Client: Which surface does this antibody Fv cover on its target, bacterial citrate lyase acyl carrier protein?

Target: MNPSKMAVSGSLESSDVMVRVRPAEVLTLEIKSPVLEQYGEAIRETVAEVLADRGVTAAEIELIDRGALDCTIRARLQTALERSID

Starting design: VH: QVQLVQSGAEVKKPGASVKVSCKAFGYTSISALVHWVRQAPGQGLEWVGWIHLKSGTTNYAQKFQGRVTMTRDTSISTAYMELSRLRSDDTAVYYCARRLRGGSPRHIWGQGTMVTVSS VL: DIQMTQSPSSVSASVGDRVTIACRASESDSSSYNWYQQRPGKAPQLLIYAASNLASGVPSRFSGSGSGTDFTLTINSLQPEDFATYYCQQRGLLTATFGGGTKLEIK

Co-folded model of the target and the binder:
């Protein structure tokens, strides 16, 4: 289910990730991370898996990563998507 | 070590359907996407779509909308792709592929399934 | 959909040569861009991911570069095992598009 409103989850604390989602006509992802070059593709795959699991086909997504584990990224994105539904 | 093993070659007539299976061996996550890619003889690679193993959600390339159906059975670690209303230009090798997680990205591919559509 | 234009469609080269293969996306986006190598009769294998990163086990004679709409694969000092077909791929979050391929043949 696609976002119907803007929502956020997470924080800018060490080992966390801040996730913002917004309604959009297409799917876009912006990642800001100190390890983007090394782990950006892994983060993109995690995002794709969560979007697939939840049936999201259109959204604007921004991740501001502060060294989060894969499971933290999944959890924050899931929560932001849940919060984005009216 | 993870391995994808696909069902054997098939010969079909135009108008029929074909269902190709892709079974995973070894440790795999059901949160993964299984992609399907085909390659006609002497031609390039063409993405067909994916299935998310855990949820069963799918996404198909526009060209295949309405003719392709992807399913899975997580109890036997198997994904399926069914293509209906076959035409001669559907003759191709059909591959399944998935990404393995770890430090460096790794993609594993099945061995391919030749589907021949001839009248 | 993004379209990927890959050039050249084929190239003849000798062992030891340097070869560059180009790929152009029809529009710039935030997609990840990959390169695959396919040897005759085999499934494709990931070679380069995210434009410039070598996949595990890929020799350093391979390199990728590019951004926006223009991407290149370079093979320095060709080896006999490098004679294969190469594909670029635009990888959206939920979609994928391959280039038409470049067949690298021995001269």
């Amino acid at each position: 289910m696609n976002p119907s409103k803007m929502a956020v989850s997470g924080s800018l604390e060490s080992s966390d990730v801040m996730v913002r989602v917004r309604p959009a006509e297409v799917l876009t992802l912006e990642i800001k991370s100190p390890v983007l070059e090394q782990y950006g593709e892994a983060i993109r795959e995690t995002v794709a898996e969560v979007l697939a699991d939840r049936g999201v086909t259109a959204a604007e997504i921004e991740l501001i990563d502060r060294g989060a584990l894969d499971c933290t990224i999944r959890a924050r994105l899931q929560t932001a998507l849940e919060r984005s539904i009216d | 070590q993870v391995q994808l093993v696909q069902s054997g070659a098939e010969v079909k007539k135009p108008g029929a359907s074909v269902k190709v299976s892709c079974k995973a061996f070894g440790y795999t996550s059901i949160s993964a996407l299984v992609h399907w890619v085909r390659q006609a003889p002497g031609q390039g690679l063409e993405w067909v779509g994916w299935i998310h193993l855990k949820s069963g959600t799918t996404n198909y390339a526009q060209k295949f909308q309405g003719r392709v159906t992807m399913t899975r059975d997580t109890s036997i670690s198997t994904a399926y792709m069914e293509l209906s209303r076959l035409r001669s230009d559907d003759t191709a090798v059909y591959y399944c592929a998935r990404r393995l997680r770890g430090g460096s990205p790794r993609h594993i591919w099945g061995q391919g399934t030749m589907v021949t559509v001839s009248s | 959909d993004i379209q990927m234009t890959q050039s050249p469609s084929s190239v003849s080269a000798s062992v030891g040569d340097r070869v560059t293969i180009a790929c152009r996306a029809s529009e710039s986006d935030s997609s990840s861009y990959n390169w695959y190598q396919q040897r005759p009769g085999k499934a494709p294998q990931l070679l380069i991911y995210a434009a410039s990163n070598l996949a595990s086990g890929v020799p350093s004679r391979f390199s990728g570069s590019g951004s926006g709409t223009d991407f290149t694969l370079t093979i320095n000092s060709l080896q006999p095992e490098d004679f294969a077909t190469y594909y670029c791929q635009q990888r959206g979050l939920l979609t994928a598009t391959f280039g038409g391929g470049t067949k690298l043949e021995i001269k």

Consultant: Mainly an acidic helix bearing Glu41, Glu45, Glu49 and Asp53, along with Arg44 and Ala52, plus a neighbouring hydrophobic patch at Leu27 and Leu29. Numbering is sequential along each chain. Every structure and outcome here comes from computer prediction, with no laboratory measurement behind it.

Client: The first design combines light A50Y and light L93V. What happens?

Consultant: Light Ala50 grazes target Glu41, while light Leu93 rests against target Leu27, Leu29, Arg44 and Val47. Computed binding goes down, so the start remains the running best. The tyrosine reaches target Leu36, Gly40 and Glu41, but the valine keeps only the two leucines. It may underfill that patch, though neither edit is tested alone.

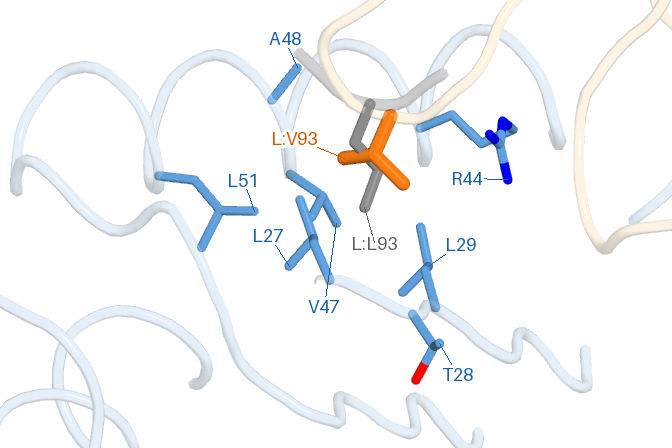
Light L93V beside target Leu27, Leu29, Arg44 and Val47, with the old side chain gray, the new one orange and target residues blue. In every panel, a dashed line is a polar contact in that particular model; the text goes by what most predictions agree on, which may be fewer bonds.

Client: What about light R91K?

Consultant: Light Arg91 forms a salt bridge with target Glu45, and its backbone hydrogen-bonds to target Arg44. Predicted binding is about the same, and the edit is dropped. Lysine only brushes those residues, while heavy Arg99 gains a salt bridge to Glu45, which may compensate.

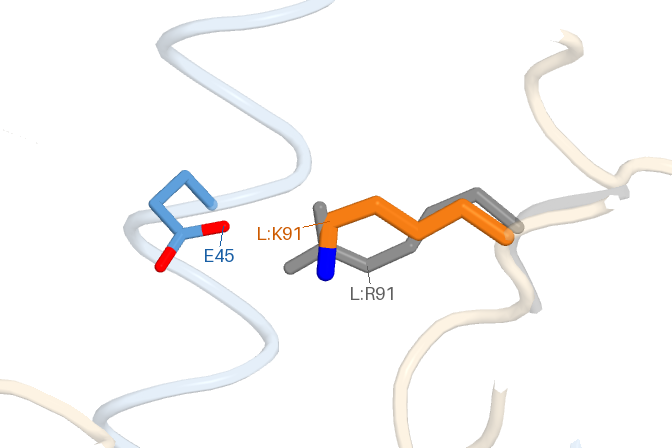
Light R91K beside target Glu45.

Client: And heavy T57N?

Consultant: Heavy Thr57, in CDR-H2, hydrogen-bonds to the backbone of target Ala52. The edit is predicted to improve binding, and this design becomes the running best. Asparagine bonds to the backbones of both Ala52 and Asp53. Its amide probably suits the carbonyls left exposed near the helix's end.

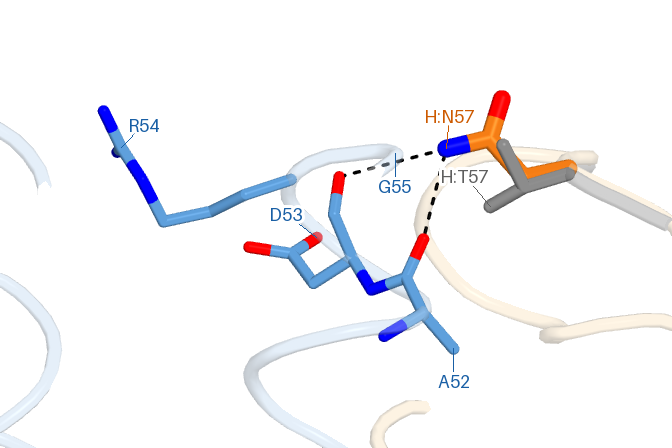
Heavy T57N with target Ala52, Asp53, Arg54 and Gly55.

Client: How does heavy H52W with light G92Q fare?

Consultant: Heavy His52 lies against target Ala52 and Asp53, and light Gly92 skims target Arg44. This design is predicted to bind worse and is set aside. Tryptophan adds contact with target Glu49 and a hydrogen bond to Asp53, glutamine adds little, and heavy Ser31 loses its bond to Glu49. The contacts don't clearly explain the decline.

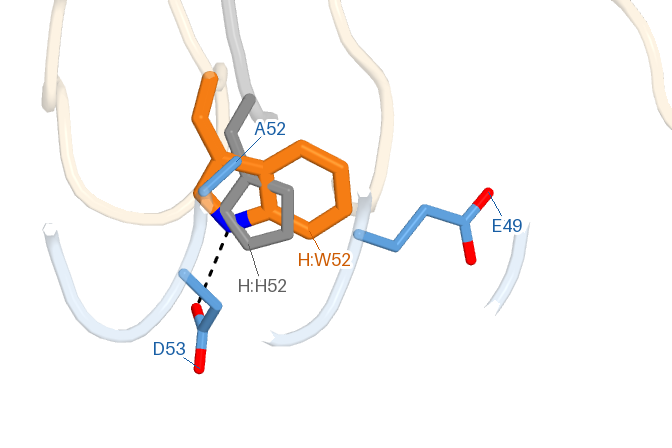
Heavy H52W with target Glu49, Ala52 and Asp53.

Client: What does heavy S31N do?

Consultant: Heavy Ser31, in CDR-H1, hydrogen-bonds to target Glu49. Computed binding hardly moves, so serine stays. Asparagine makes only glancing contact with target Glu49 and Arg74, suggesting that the bond is dispensable.

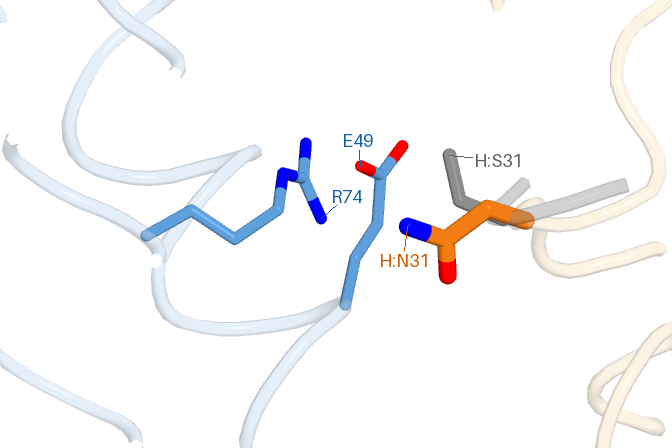
Heavy S31N near target Glu49 and Arg74.

Client: And heavy S55H together with heavy P105V?

Consultant: Heavy Ser55 sits against target Asp53, while heavy Pro105, in CDR-H3, scarcely reaches target Glu41. Computed binding goes up, and both edits enter the running best. Histidine hydrogen-bonds to Asp53, and valine settles onto target Glu41 and Ala42. Heavy His52 also gains a bond to the backbone of target Glu49, although light Arg91 loses its salt bridge. A closer fit along the helix may be responsible, but this design cannot separate the edits.

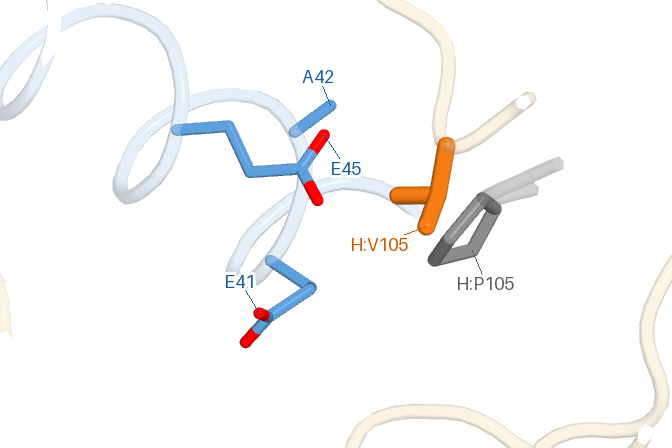
Heavy P105V with target Glu41, Ala42 and Glu45.

Client: What comes of light S32Q plus light L93F?

Consultant: Light Ser32 hydrogen-bonds to target Glu41 and touches Arg44, and light Leu93 covers target Leu27, Leu29 and Arg44. The pair is expected to hurt badly and is discarded. The binder can no longer be placed reliably, so there are no new contacts to read. Either larger side chain might crowd a snug site.

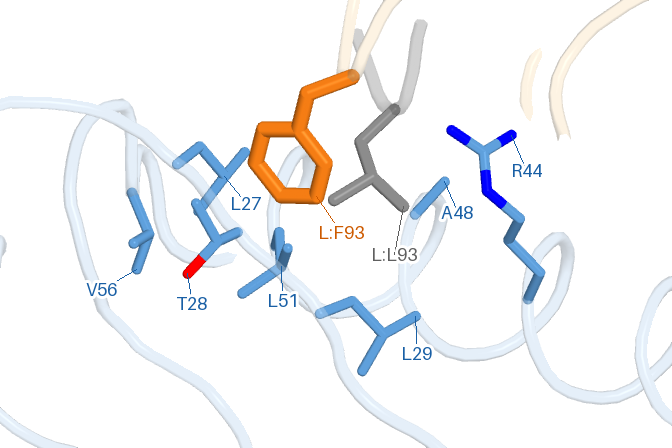
Light L93F, overlaid on the earlier design's pose, near target Leu27, Leu29 and Arg44.

Client: What about heavy W50E alone?

Consultant: Heavy Trp50 leans on target Ala52. Computed binding goes down steeply, so tryptophan stays. The glutamate design's position on the target is uncertain. A broad ring over alanine's methyl group probably provides hydrophobic burial that a carboxylate cannot.

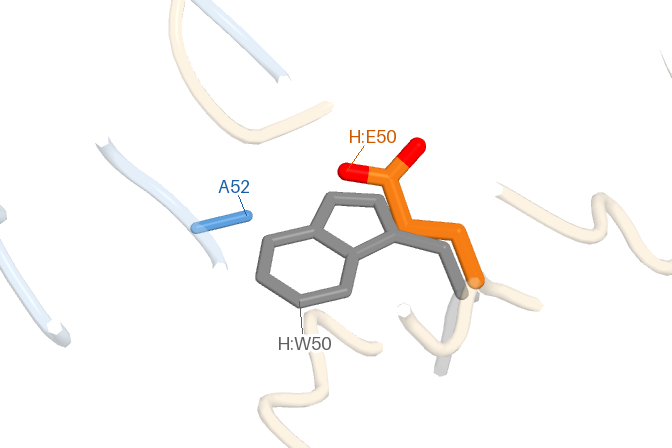
Heavy W50E, overlaid on the earlier design's pose, beside target Ala52.

Client: And heavy W50K with light S31Y?

Consultant: Heavy Trp50 again starts on target Ala52, and light Ser31 grazes target Arg44. This design is predicted to bind far worse, and neither edit is kept. Lysine finds no stable partner, tyrosine stays marginal, and heavy Arg99 loses its bonds to target Ala42, Glu45 and Thr46, though salt bridges form elsewhere. Since both charges fare poorly at this position, losing the ring is the likely cause, although the tyrosine could contribute.

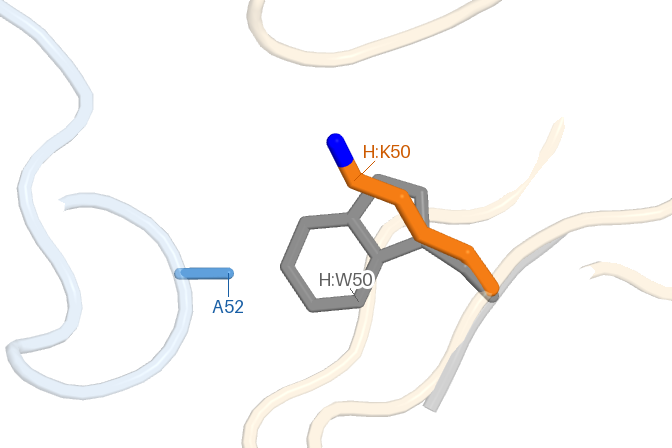
Heavy W50K beside target Ala52.

Client: How about light S31D with light L93K?

Consultant: Light Ser31 is at the fringe of target Arg44, while light Leu93 occupies the patch at target Leu27 and Leu29. The edits are predicted to impair binding severely and are dropped. No dependable arrangement of the complex emerges. Burying lysine among leucines is probably costly, and aspartate may be unwelcome near an acidic helix.

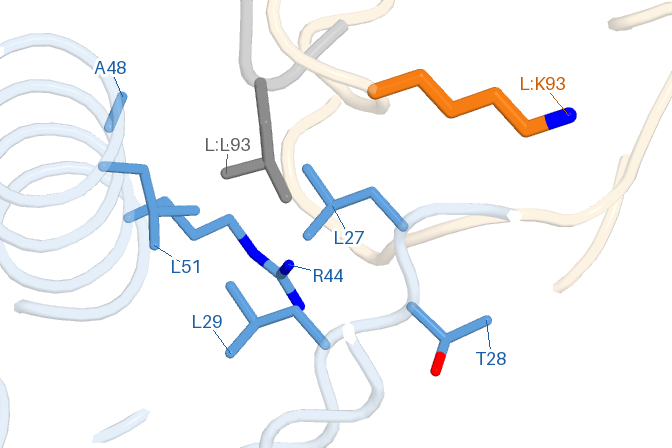
Light L93K near target Leu27, Leu29 and Arg44.

Client: What happens with heavy G103M and light L94Y?

Consultant: Heavy Gly103 lightly contacts target Tyr39, Ala42 and Asp70, and light Leu94 rests on target Leu27 and Ala52. Computed binding goes down sharply, leaving the running best unchanged. Yet methionine fits against Tyr39 and Asp70, and tyrosine hydrogen-bonds to the target backbone at Leu51, Ala52 and Val56. Light Ser32 and Ala50 lose some packing, but the contacts don't account for so large a drop. Perhaps the loop needs glycine's flexibility, or the added bulk shifts the light chain.

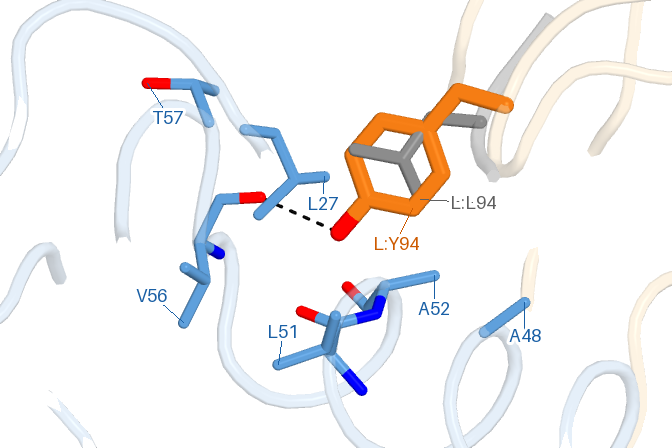
Light L94Y with target Leu27, Leu51, Ala52 and Val56.

Client: And light S30N?

Consultant: In the running best, light Ser30 only brushes target Arg44. Predicted binding holds level, and the edit is not carried forward. Asparagine hydrogen-bonds to the backbone of target Leu29, and its own backbone bonds to Arg44. Serine makes the same bonds in the starting design, so asparagine may offer nothing distinctive.

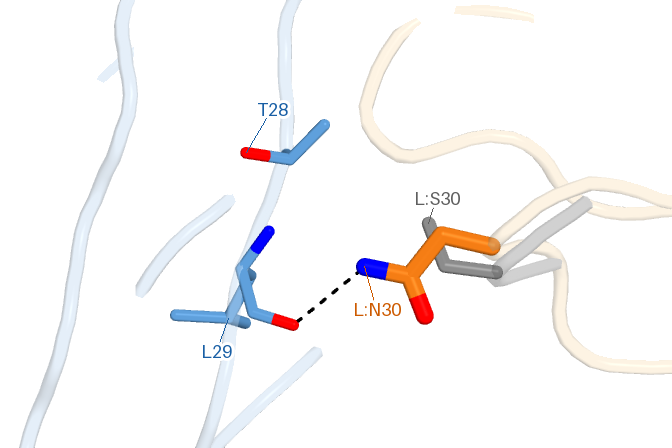
Light S30N beside target Thr28 and Leu29.

Client: What about heavy H55S combined with light R91K?

Consultant: Heavy His55 touches and hydrogen-bonds to target Asp53, and light Arg91 now has just its backbone bond to target Arg44. The combination is expected to help, and it becomes the running best. The restored serine still touches Asp53, while lysine keeps the backbone bond and bridges both target Glu41 and Glu45. Those salt bridges plausibly explain the gain. Light R91K alone is neutral in the starting design, however, so any benefit seems to depend on the other edits.

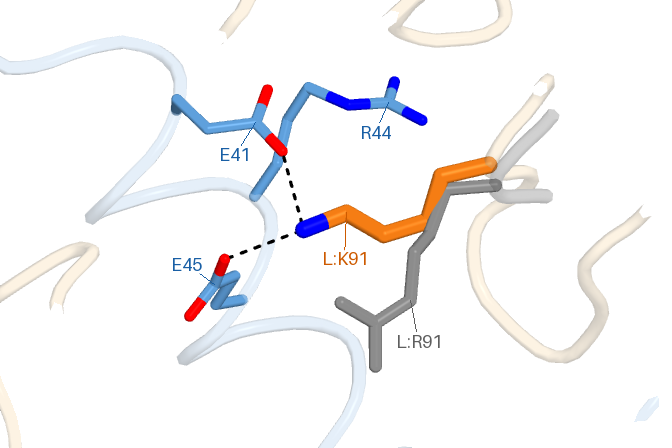
Light R91K with target Glu41, Arg44 and Glu45.

Client: How does heavy S31K do?

Consultant: Heavy Ser31 is now only faintly in touch with target Glu49 and Arg74. Computed binding is essentially unchanged, so serine remains. Lysine lies alongside Arg74 without forming a salt bridge to Glu49. As with asparagine, the position appears to matter little.

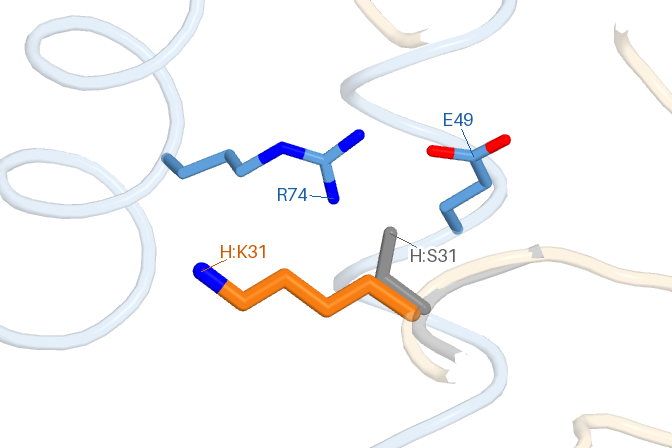
Heavy S31K near target Glu49 and Arg74.

Client: And heavy R99W with light S30Y?

Consultant: Heavy Arg99 bridges target Glu45 and Glu49 and hydrogen-bonds to Thr46 and the Ala42 backbone, despite the like charge of target Arg74 nearby. Light Ser30 bonds through its backbone to target Arg44. The design is predicted to bind much worse and is discarded. Tryptophan lies on target Glu41 and Glu45 with none of those polar bonds, while tyrosine keeps the backbone bond and adds contact with target Thr28 and Leu29. Losing the arginine's network is the likelier cause, though that edit is not isolated.

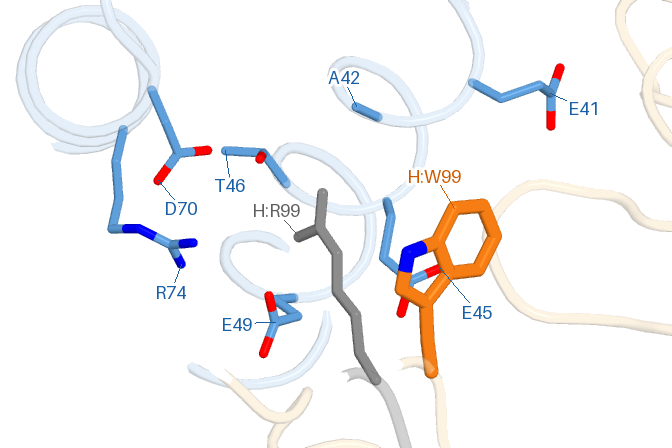
Heavy R99W with target Glu41, Ala42, Glu45, Thr46 and Glu49.

Client: Which design is best overall?

Consultant: The one carrying heavy T57N, heavy P105V and light R91K. It is predicted to bind far better than the start, with a confidently modelled interface.

Final design: VH: QVQLVQSGAEVKKPGASVKVSCKAFGYTSISALVHWVRQAPGQGLEWVGWIHLKSGNTNYAQKFQGRVTMTRDTSISTAYMELSRLRSDDTAVYYCARRLRGGSVRHIWGQGTMVTVSS VL: DIQMTQSPSSVSASVGDRVTIACRASESDSSSYNWYQQRPGKAPQLLIYAASNLASGVPSRFSGSGSGTDFTLTINSLQPEDFATYYCQQKGLLTATFGGGTKLEIK

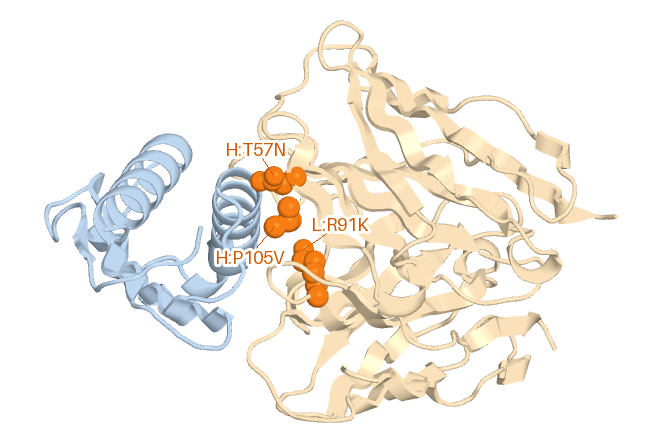
The final complex, with the target pale blue, the binder pale orange and the side chains that differ from the start as orange spheres.

Client: So what does this target want from a binder?

Consultant: The predictions favor positive side chains that reach the helix's glutamates: heavy Arg99 for target Glu45 and Glu49, and light Lys91 for Glu41 and Glu45. They also favor well-fitted hydrophobic residues, with heavy Trp50 over target Ala52, heavy Val105 by target Ala42, and light Leu93 and Leu94 on the target's leucine patch. At the helix's end, the amide of heavy Asn57 suits the target backbone and is the only predicted gain traced to a single edit.

They argue against a charge in place of heavy Trp50. From paired edits, and so less certainly, they also discourage resizing or charging light Leu93, replacing heavy Arg99 with an aromatic, and adding bulk at heavy His52, heavy Gly103 or light Leu94. Extra contacts alone do not reliably raise computed binding.